# Substitutions in an antibody Fv against an archaeal winged helix-turn-helix regulator

The site on this archaeal winged helix-turn-helix transcriptional regulator posed a mixed chemical problem. A binder had to cover nonpolar side chains on helices and strands while accommodating exposed backbone and neighboring lysines and arginines.

Target sequence: MGDDGGVGIDVLRVSQLLTDEYSIKILVATVRQPKSAQDIANKFGIPIAATYRRIKDLEAAGLIVCQERRLSQQGKRVSYYLSMLKNAYVFFEDGSLRVKFQLKTGGADRFGDDWHEVQLDPSKGDDKDREDK

Starting Fv: VH: EVQLVQSGAEVKKPGESLKISCKGSGYIGILPFDGWVRQMPGKGLEWMGDIYLFVSLIYYSEKFKVQVTISADKSISTAYLQWSSLKASDTAMYYCARSHYDNKILLAYWGQGTLVTVSS VL: DIVMTQTPLSLSVTPGQPASISCRSSQSLVGSFGEILLHWYLQKPGQSPQLLIYEASNRAEGVPDRFSGSGSGTDFTLKISRVEAEDVGVYYCMQSLGDTSTFGQGTKVEIK

All structures and binding outcomes here were computed predictions, with nothing measured. Numbering is sequential along each chain rather than by an antibody scheme. Each mutant was compared with its parent, the best design up to that point.

## Heavy-chain F54A

The takeaway for F54A was that predicted binding deteriorated. In CDR-H2, heavy-chain Phe54 had rested against Ile24 on a target helix, whereas alanine made no lasting contact. A methyl group was probably too short to cover this nonpolar spot, and phenylalanine was retained.

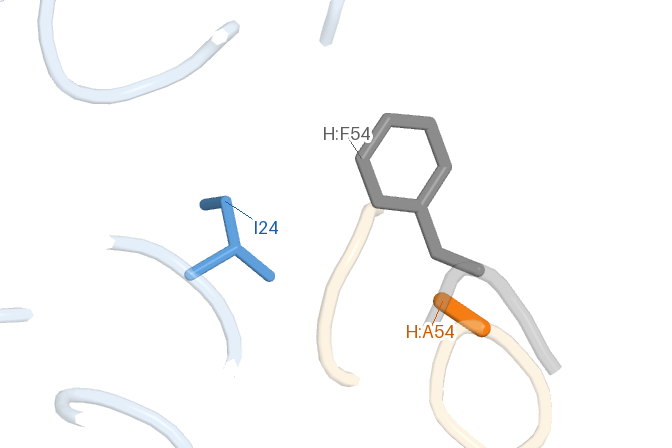
Heavy-chain F54A is shown with target Ile24, with the old side chain gray, the new one orange and the target blue. Dashes in these pictures mark polar contacts in a single prediction; a bond that most other predictions lack is treated as absent in the text.

## Light-chain D99N

For D99N, the predicted consequence was much worse binding. Light-chain Asp99 in CDR-L3 had formed a salt bridge with target Lys35 and a backbone hydrogen bond to target Arg32. The mutant could not be placed reliably, so its contacts were unknown. Asparagine has a similar size but no charge, which suggested that the salt bridge mattered. Aspartate stayed.

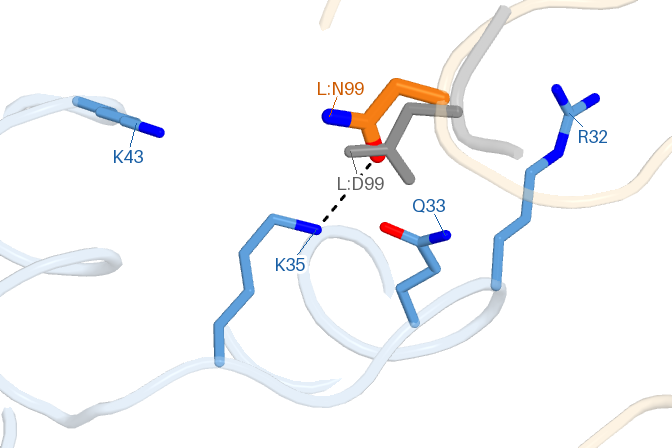
Light-chain D99N is shown with target Arg32, Gln33, Lys35 and Lys43.

## Heavy-chain L57E

Modeled binding strength for L57E was lower than for the parent. Heavy-chain Leu57 in CDR-H2 had lain against the target's helical residues Val28 and Phe44. Glutamate gave no dependable binding geometry and was dropped. Despite the lysines nearby, stripping water from a carboxylate on this nonpolar patch was probably costly.

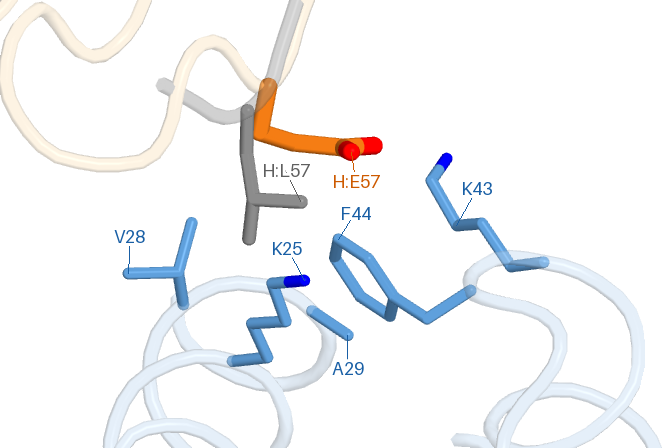
Heavy-chain L57E is shown with target Lys25, Val28, Ala29, Lys43 and Phe44.

## Light-chain E35H

The predicted outcome of E35H was a large loss of affinity. Light-chain Glu35 in CDR-L1 had only grazed target Arg110, and the mutant's placement was uncertain. Losing a longer-range attraction to the arginine may have contributed, but so slight a contact did not explain the size of the loss. Glutamate was kept.

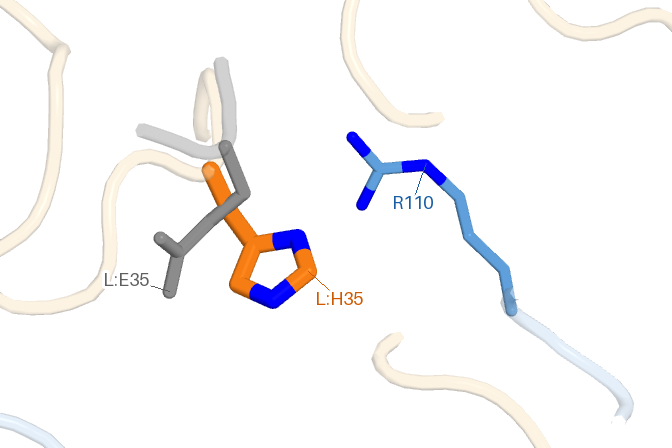
Light-chain E35H is shown with target Arg110, with the mutant laid onto the parent's pose.

## Heavy-chain L31Y

When L31Y was modeled, the complex was destabilized. Heavy-chain Leu31 in CDR-H1 had nestled against target Val28 and Leu85. No trustworthy arrangement emerged for tyrosine, whose longer, rigid, hydroxyl-bearing side chain may have fitted that space poorly. Leucine remained.

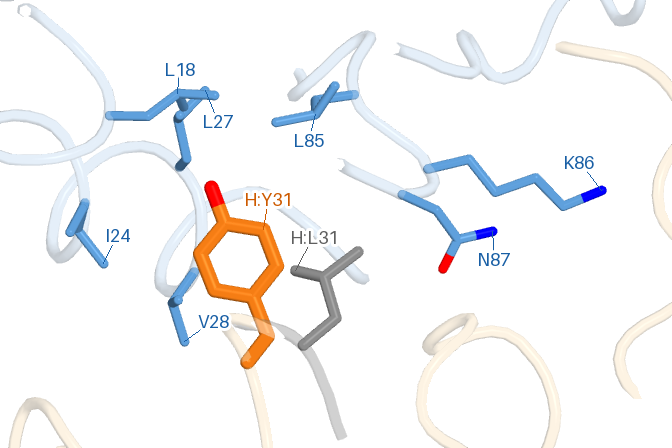
Heavy-chain L31Y is shown among target residues including Ile24, Val28 and Leu85.

## Heavy-chain I58T

I58T made predicted binding stronger and was carried forward. Heavy-chain Ile58 in CDR-H2 had no persistent target contact, while Thr58 made a backbone hydrogen bond to target Lys43. Because the bond involved backbone, the smaller, more polar side chain may have helped indirectly, by letting the loop settle differently.

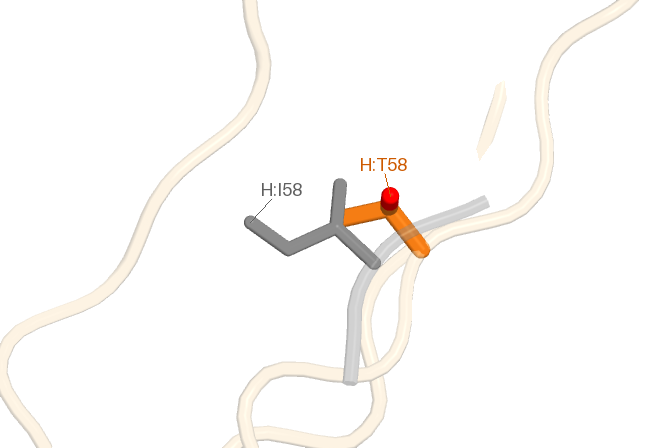
Heavy-chain I58T is shown with no target residue close enough to draw.

## Light-chain D99E

With D99E, computed binding deteriorated. Like aspartate, light-chain Glu99 formed a salt bridge with target Lys35, touched target Gln33 and made a backbone hydrogen bond to target Arg32.

Elsewhere, heavy-chain Tyr52 gained a hydrogen bond to target Arg32, and heavy-chain Val55 reached target Phe44. However, light-chain Gly98 lost its backbone bond to that arginine, and heavy-chain Ile30 and Leu31 lost contact with target Ile24 and Asn87, respectively. The extra methylene apparently preserved the charge pairing at the expense of the wider fit, and aspartate was retained.

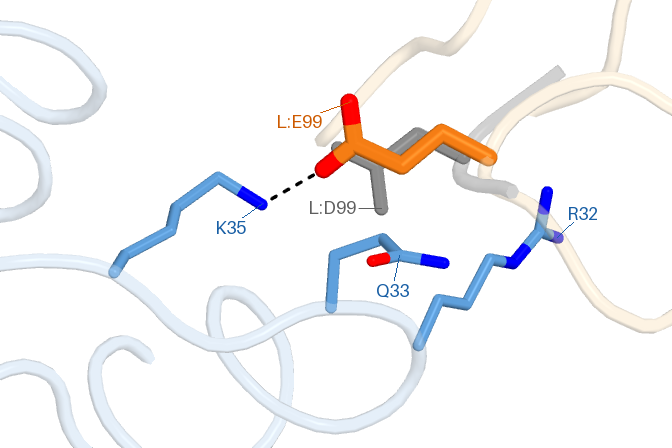
Light-chain D99E is shown with target Arg32, Gln33 and Lys35.

## Heavy-chain D102K

The modeled consequence of D102K was worse binding. Both the old and new CDR-H3 residues merely brushed target Asn87 and Gln102, although heavy-chain Lys104 gained contact with target Val31. These contacts did not account for the decline. Reversing a negative charge near a basic surface was a plausible cause, and the substitution was dropped.

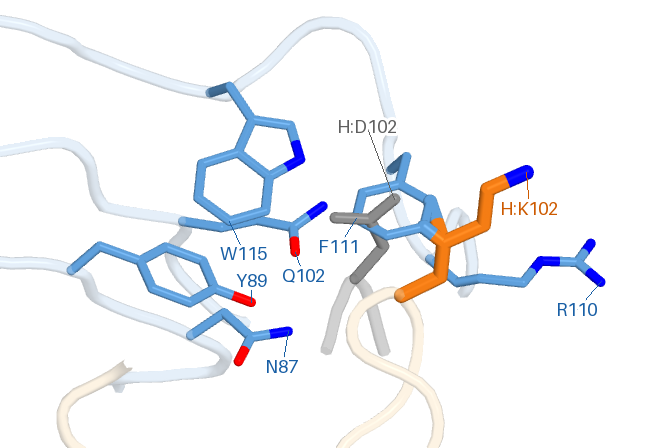
Heavy-chain D102K is shown among target residues including Asn87, Gln102 and Arg110.

## Light-chain Y54W

Predicted binding strength for Y54W was about level with the parent, which was retained. Neither aromatic residue at this framework position engaged the target consistently. Heavy-chain Lys104 moved from near target Lys104 to lie against target Lys86, trading one like-charged neighbor for another. Heavy-chain Thr58 also lost its bond to target Lys43, suggesting that this bond was not essential.

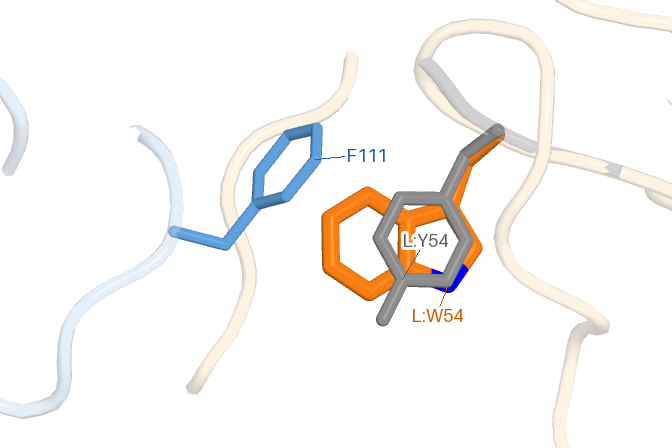
Light-chain Y54W is shown with target Phe111, with the parent laid onto the mutant's pose.

## Heavy-chain K104N

For K104N, the prediction was a large gain of affinity. Heavy-chain Lys104 in CDR-H3 had sat close to the target's own Lys104. Asparagine instead formed hydrogen bonds to the backbone of target Lys86 and to target Asn87. The neutral amide probably both relieved repulsion and complemented the strand's polar groups, though the effects could not be separated. This mutant, carrying heavy-chain I58T+K104N, became the parent.

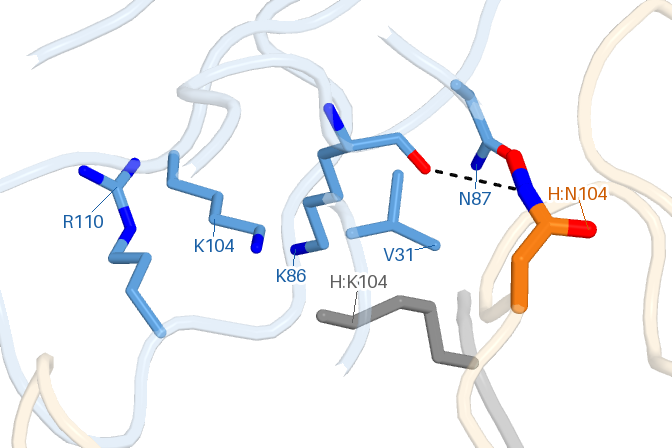
Heavy-chain K104N is shown with target Val31, Lys86, Asn87, Lys104 and Arg110.

## Light-chain I36M

When I36M was modeled, the complex was essentially unaffected. Neither isoleucine nor methionine at this CDR-L1 position held a target contact, so the more flexible side chain apparently found nothing useful to reach. The parent was unchanged.

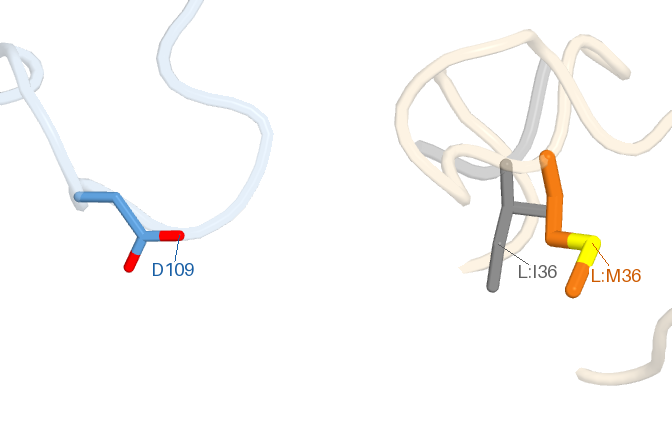
Light-chain I36M is shown with target Asp109.

## Heavy-chain Y27R

Y27R made predicted binding much weaker. In the parent, heavy-chain Tyr27 of CDR-H1 lay along target Tyr89, Val90 and Phe91 and hydrogen-bonded to the backbone of that valine. Arginine offered only a hydrogen bond to target Tyr89.

Heavy-chain Ile30 also shifted from target Ile24 to Leu18, while heavy-chain Leu31 and Tyr52 lost packing against target Lys86 and Arg32, respectively. A flexible cation seemed a poor replacement for a ring on this aromatic strand, and tyrosine stayed.

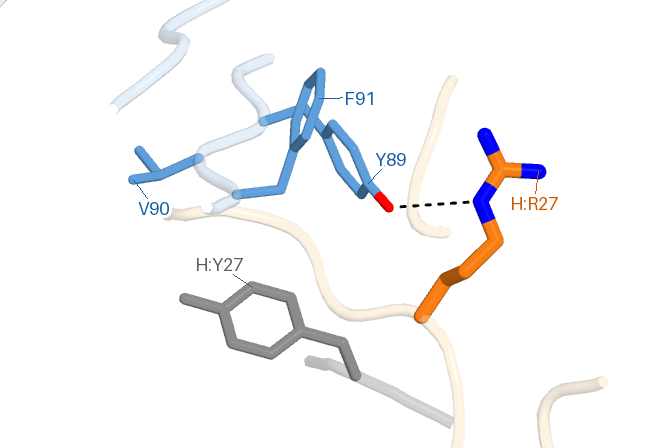
Heavy-chain Y27R is shown with target Tyr89, Val90 and Phe91.

## Light-chain I36A

The takeaway for I36A was that computed binding held roughly steady. Light-chain Ala36, like isoleucine, had no sustained target contact. Together with the methionine mutant, this suggested that side-chain size mattered little here. Isoleucine was kept.

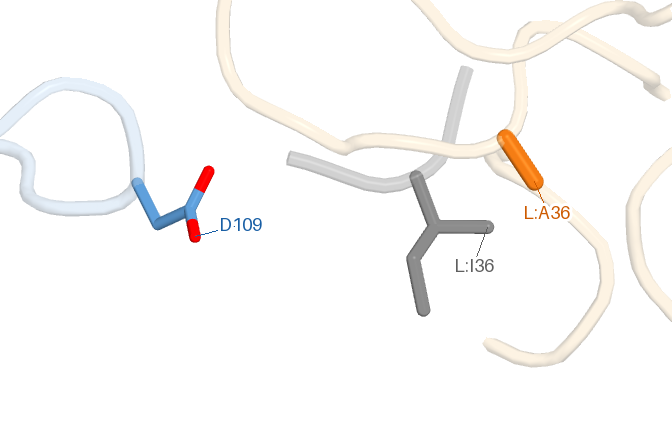
Light-chain I36A is shown with target Asp109.

## Heavy-chain P32I

In the case of P32I, predicted binding improved, and the substitution was carried forward. Heavy-chain Pro32 in CDR-H1 had no stable target contact, and isoleucine only skimmed target Tyr89. That touch hardly explained the gain. Removing proline's backbone constraint may have helped the neighboring loop residues seat themselves.

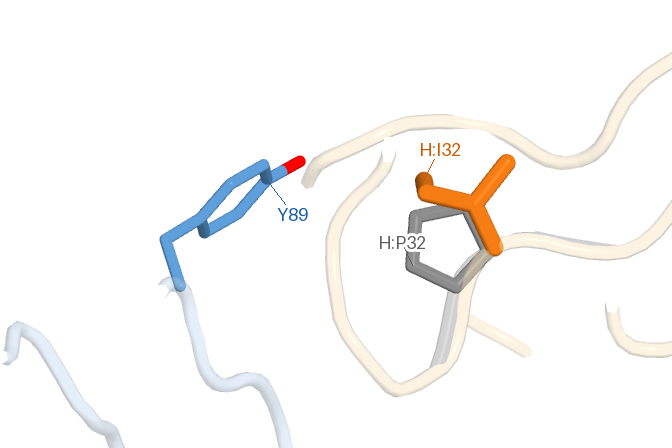
Heavy-chain P32I is shown with target Tyr89.

## Heavy-chain V55E

Expected binding strength for V55E was far lower than for the parent. Heavy-chain Val55 in CDR-H2 had pressed against target Lys25 and Val28, whereas glutamate held no contact, even with the lysine. Heavy-chain Tyr52 also lost its packing against target Val31 and Arg32 and its hydrogen bond to the arginine.

New contact between heavy-chain Phe33 and target Arg32, and a backbone hydrogen bond from light-chain Leu97 to target Gln33, did not compensate. The position probably needed to cover hydrocarbon, including the lysine's stem, and valine remained.

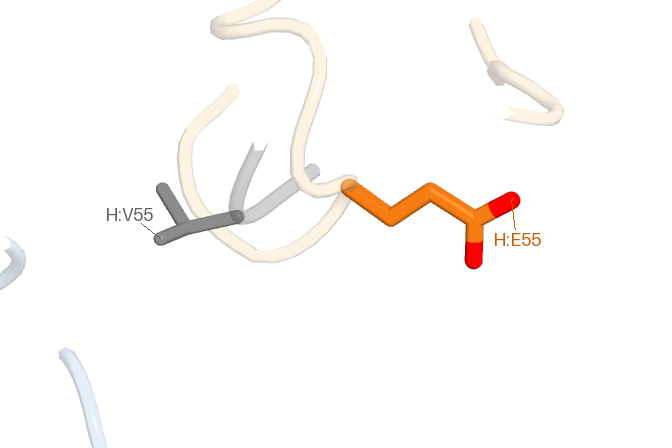
Heavy-chain V55E is shown with the parent laid onto the mutant's pose and no target residue close enough to draw.

## Heavy-chain P32I+I58T+K104N

The best design overall combined heavy-chain P32I+I58T+K104N with the unchanged light chain. Its predicted binding was far better than that of the starting Fv, and its interface was modeled with confidence.

Final Fv: VH: EVQLVQSGAEVKKPGESLKISCKGSGYIGILIFDGWVRQMPGKGLEWMGDIYLFVSLTYYSEKFKVQVTISADKSISTAYLQWSSLKASDTAMYYCARSHYDNNILLAYWGQGTLVTVSS VL: DIVMTQTPLSLSVTPGQPASISCRSSQSLVGSFGEILLHWYLQKPGQSPQLLIYEASNRAEGVPDRFSGSGSGTDFTLKISRVEAEDVGVYYCMQSLGDTSTFGQGTKVEIK

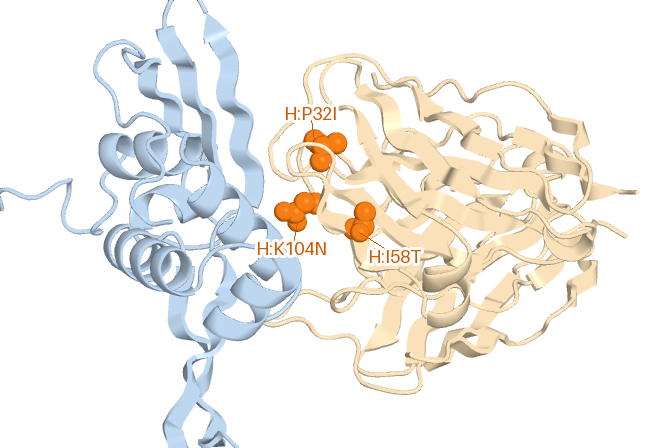
The whole final complex is shown with the target pale blue, the binder pale orange and the side chains that differ from the start as orange spheres.

The predictions favored a nonpolar center over the target's helical surface, with a phenyl ring at heavy-chain position 54, leucines at 31 and 57, and valine at 55. Along the target strand, they favored aromatic heavy-chain Tyr27 and the neutral amide of heavy-chain Asn104, each hydrogen-bonded to backbone. Beside target Lys35, light-chain Asp99 appeared to supply both a suitable charge and a suitable length.

Other contacts went untested by substitution. Heavy-chain Ile30 paired with the backbone of target Ala88, heavy-chain Asp50 and Tyr52 held target Arg32, and light-chain Phe33 covered target Leu82, Met84 and Lys104. Heavy-chain Ile32 and Thr58 were preferred despite lacking firm contacts in the final complex, while light-chain positions 36 and 54 tolerated the replacements tried.

The predictions argued against carboxylates on the nonpolar patch, shrinking heavy-chain Phe54, enlarging heavy-chain Leu31 to tyrosine, and exchanging light-chain Glu35 for histidine. On this lysine- and arginine-bordered site, they also disfavored positive side chains at heavy-chain positions 27, 102 and 104.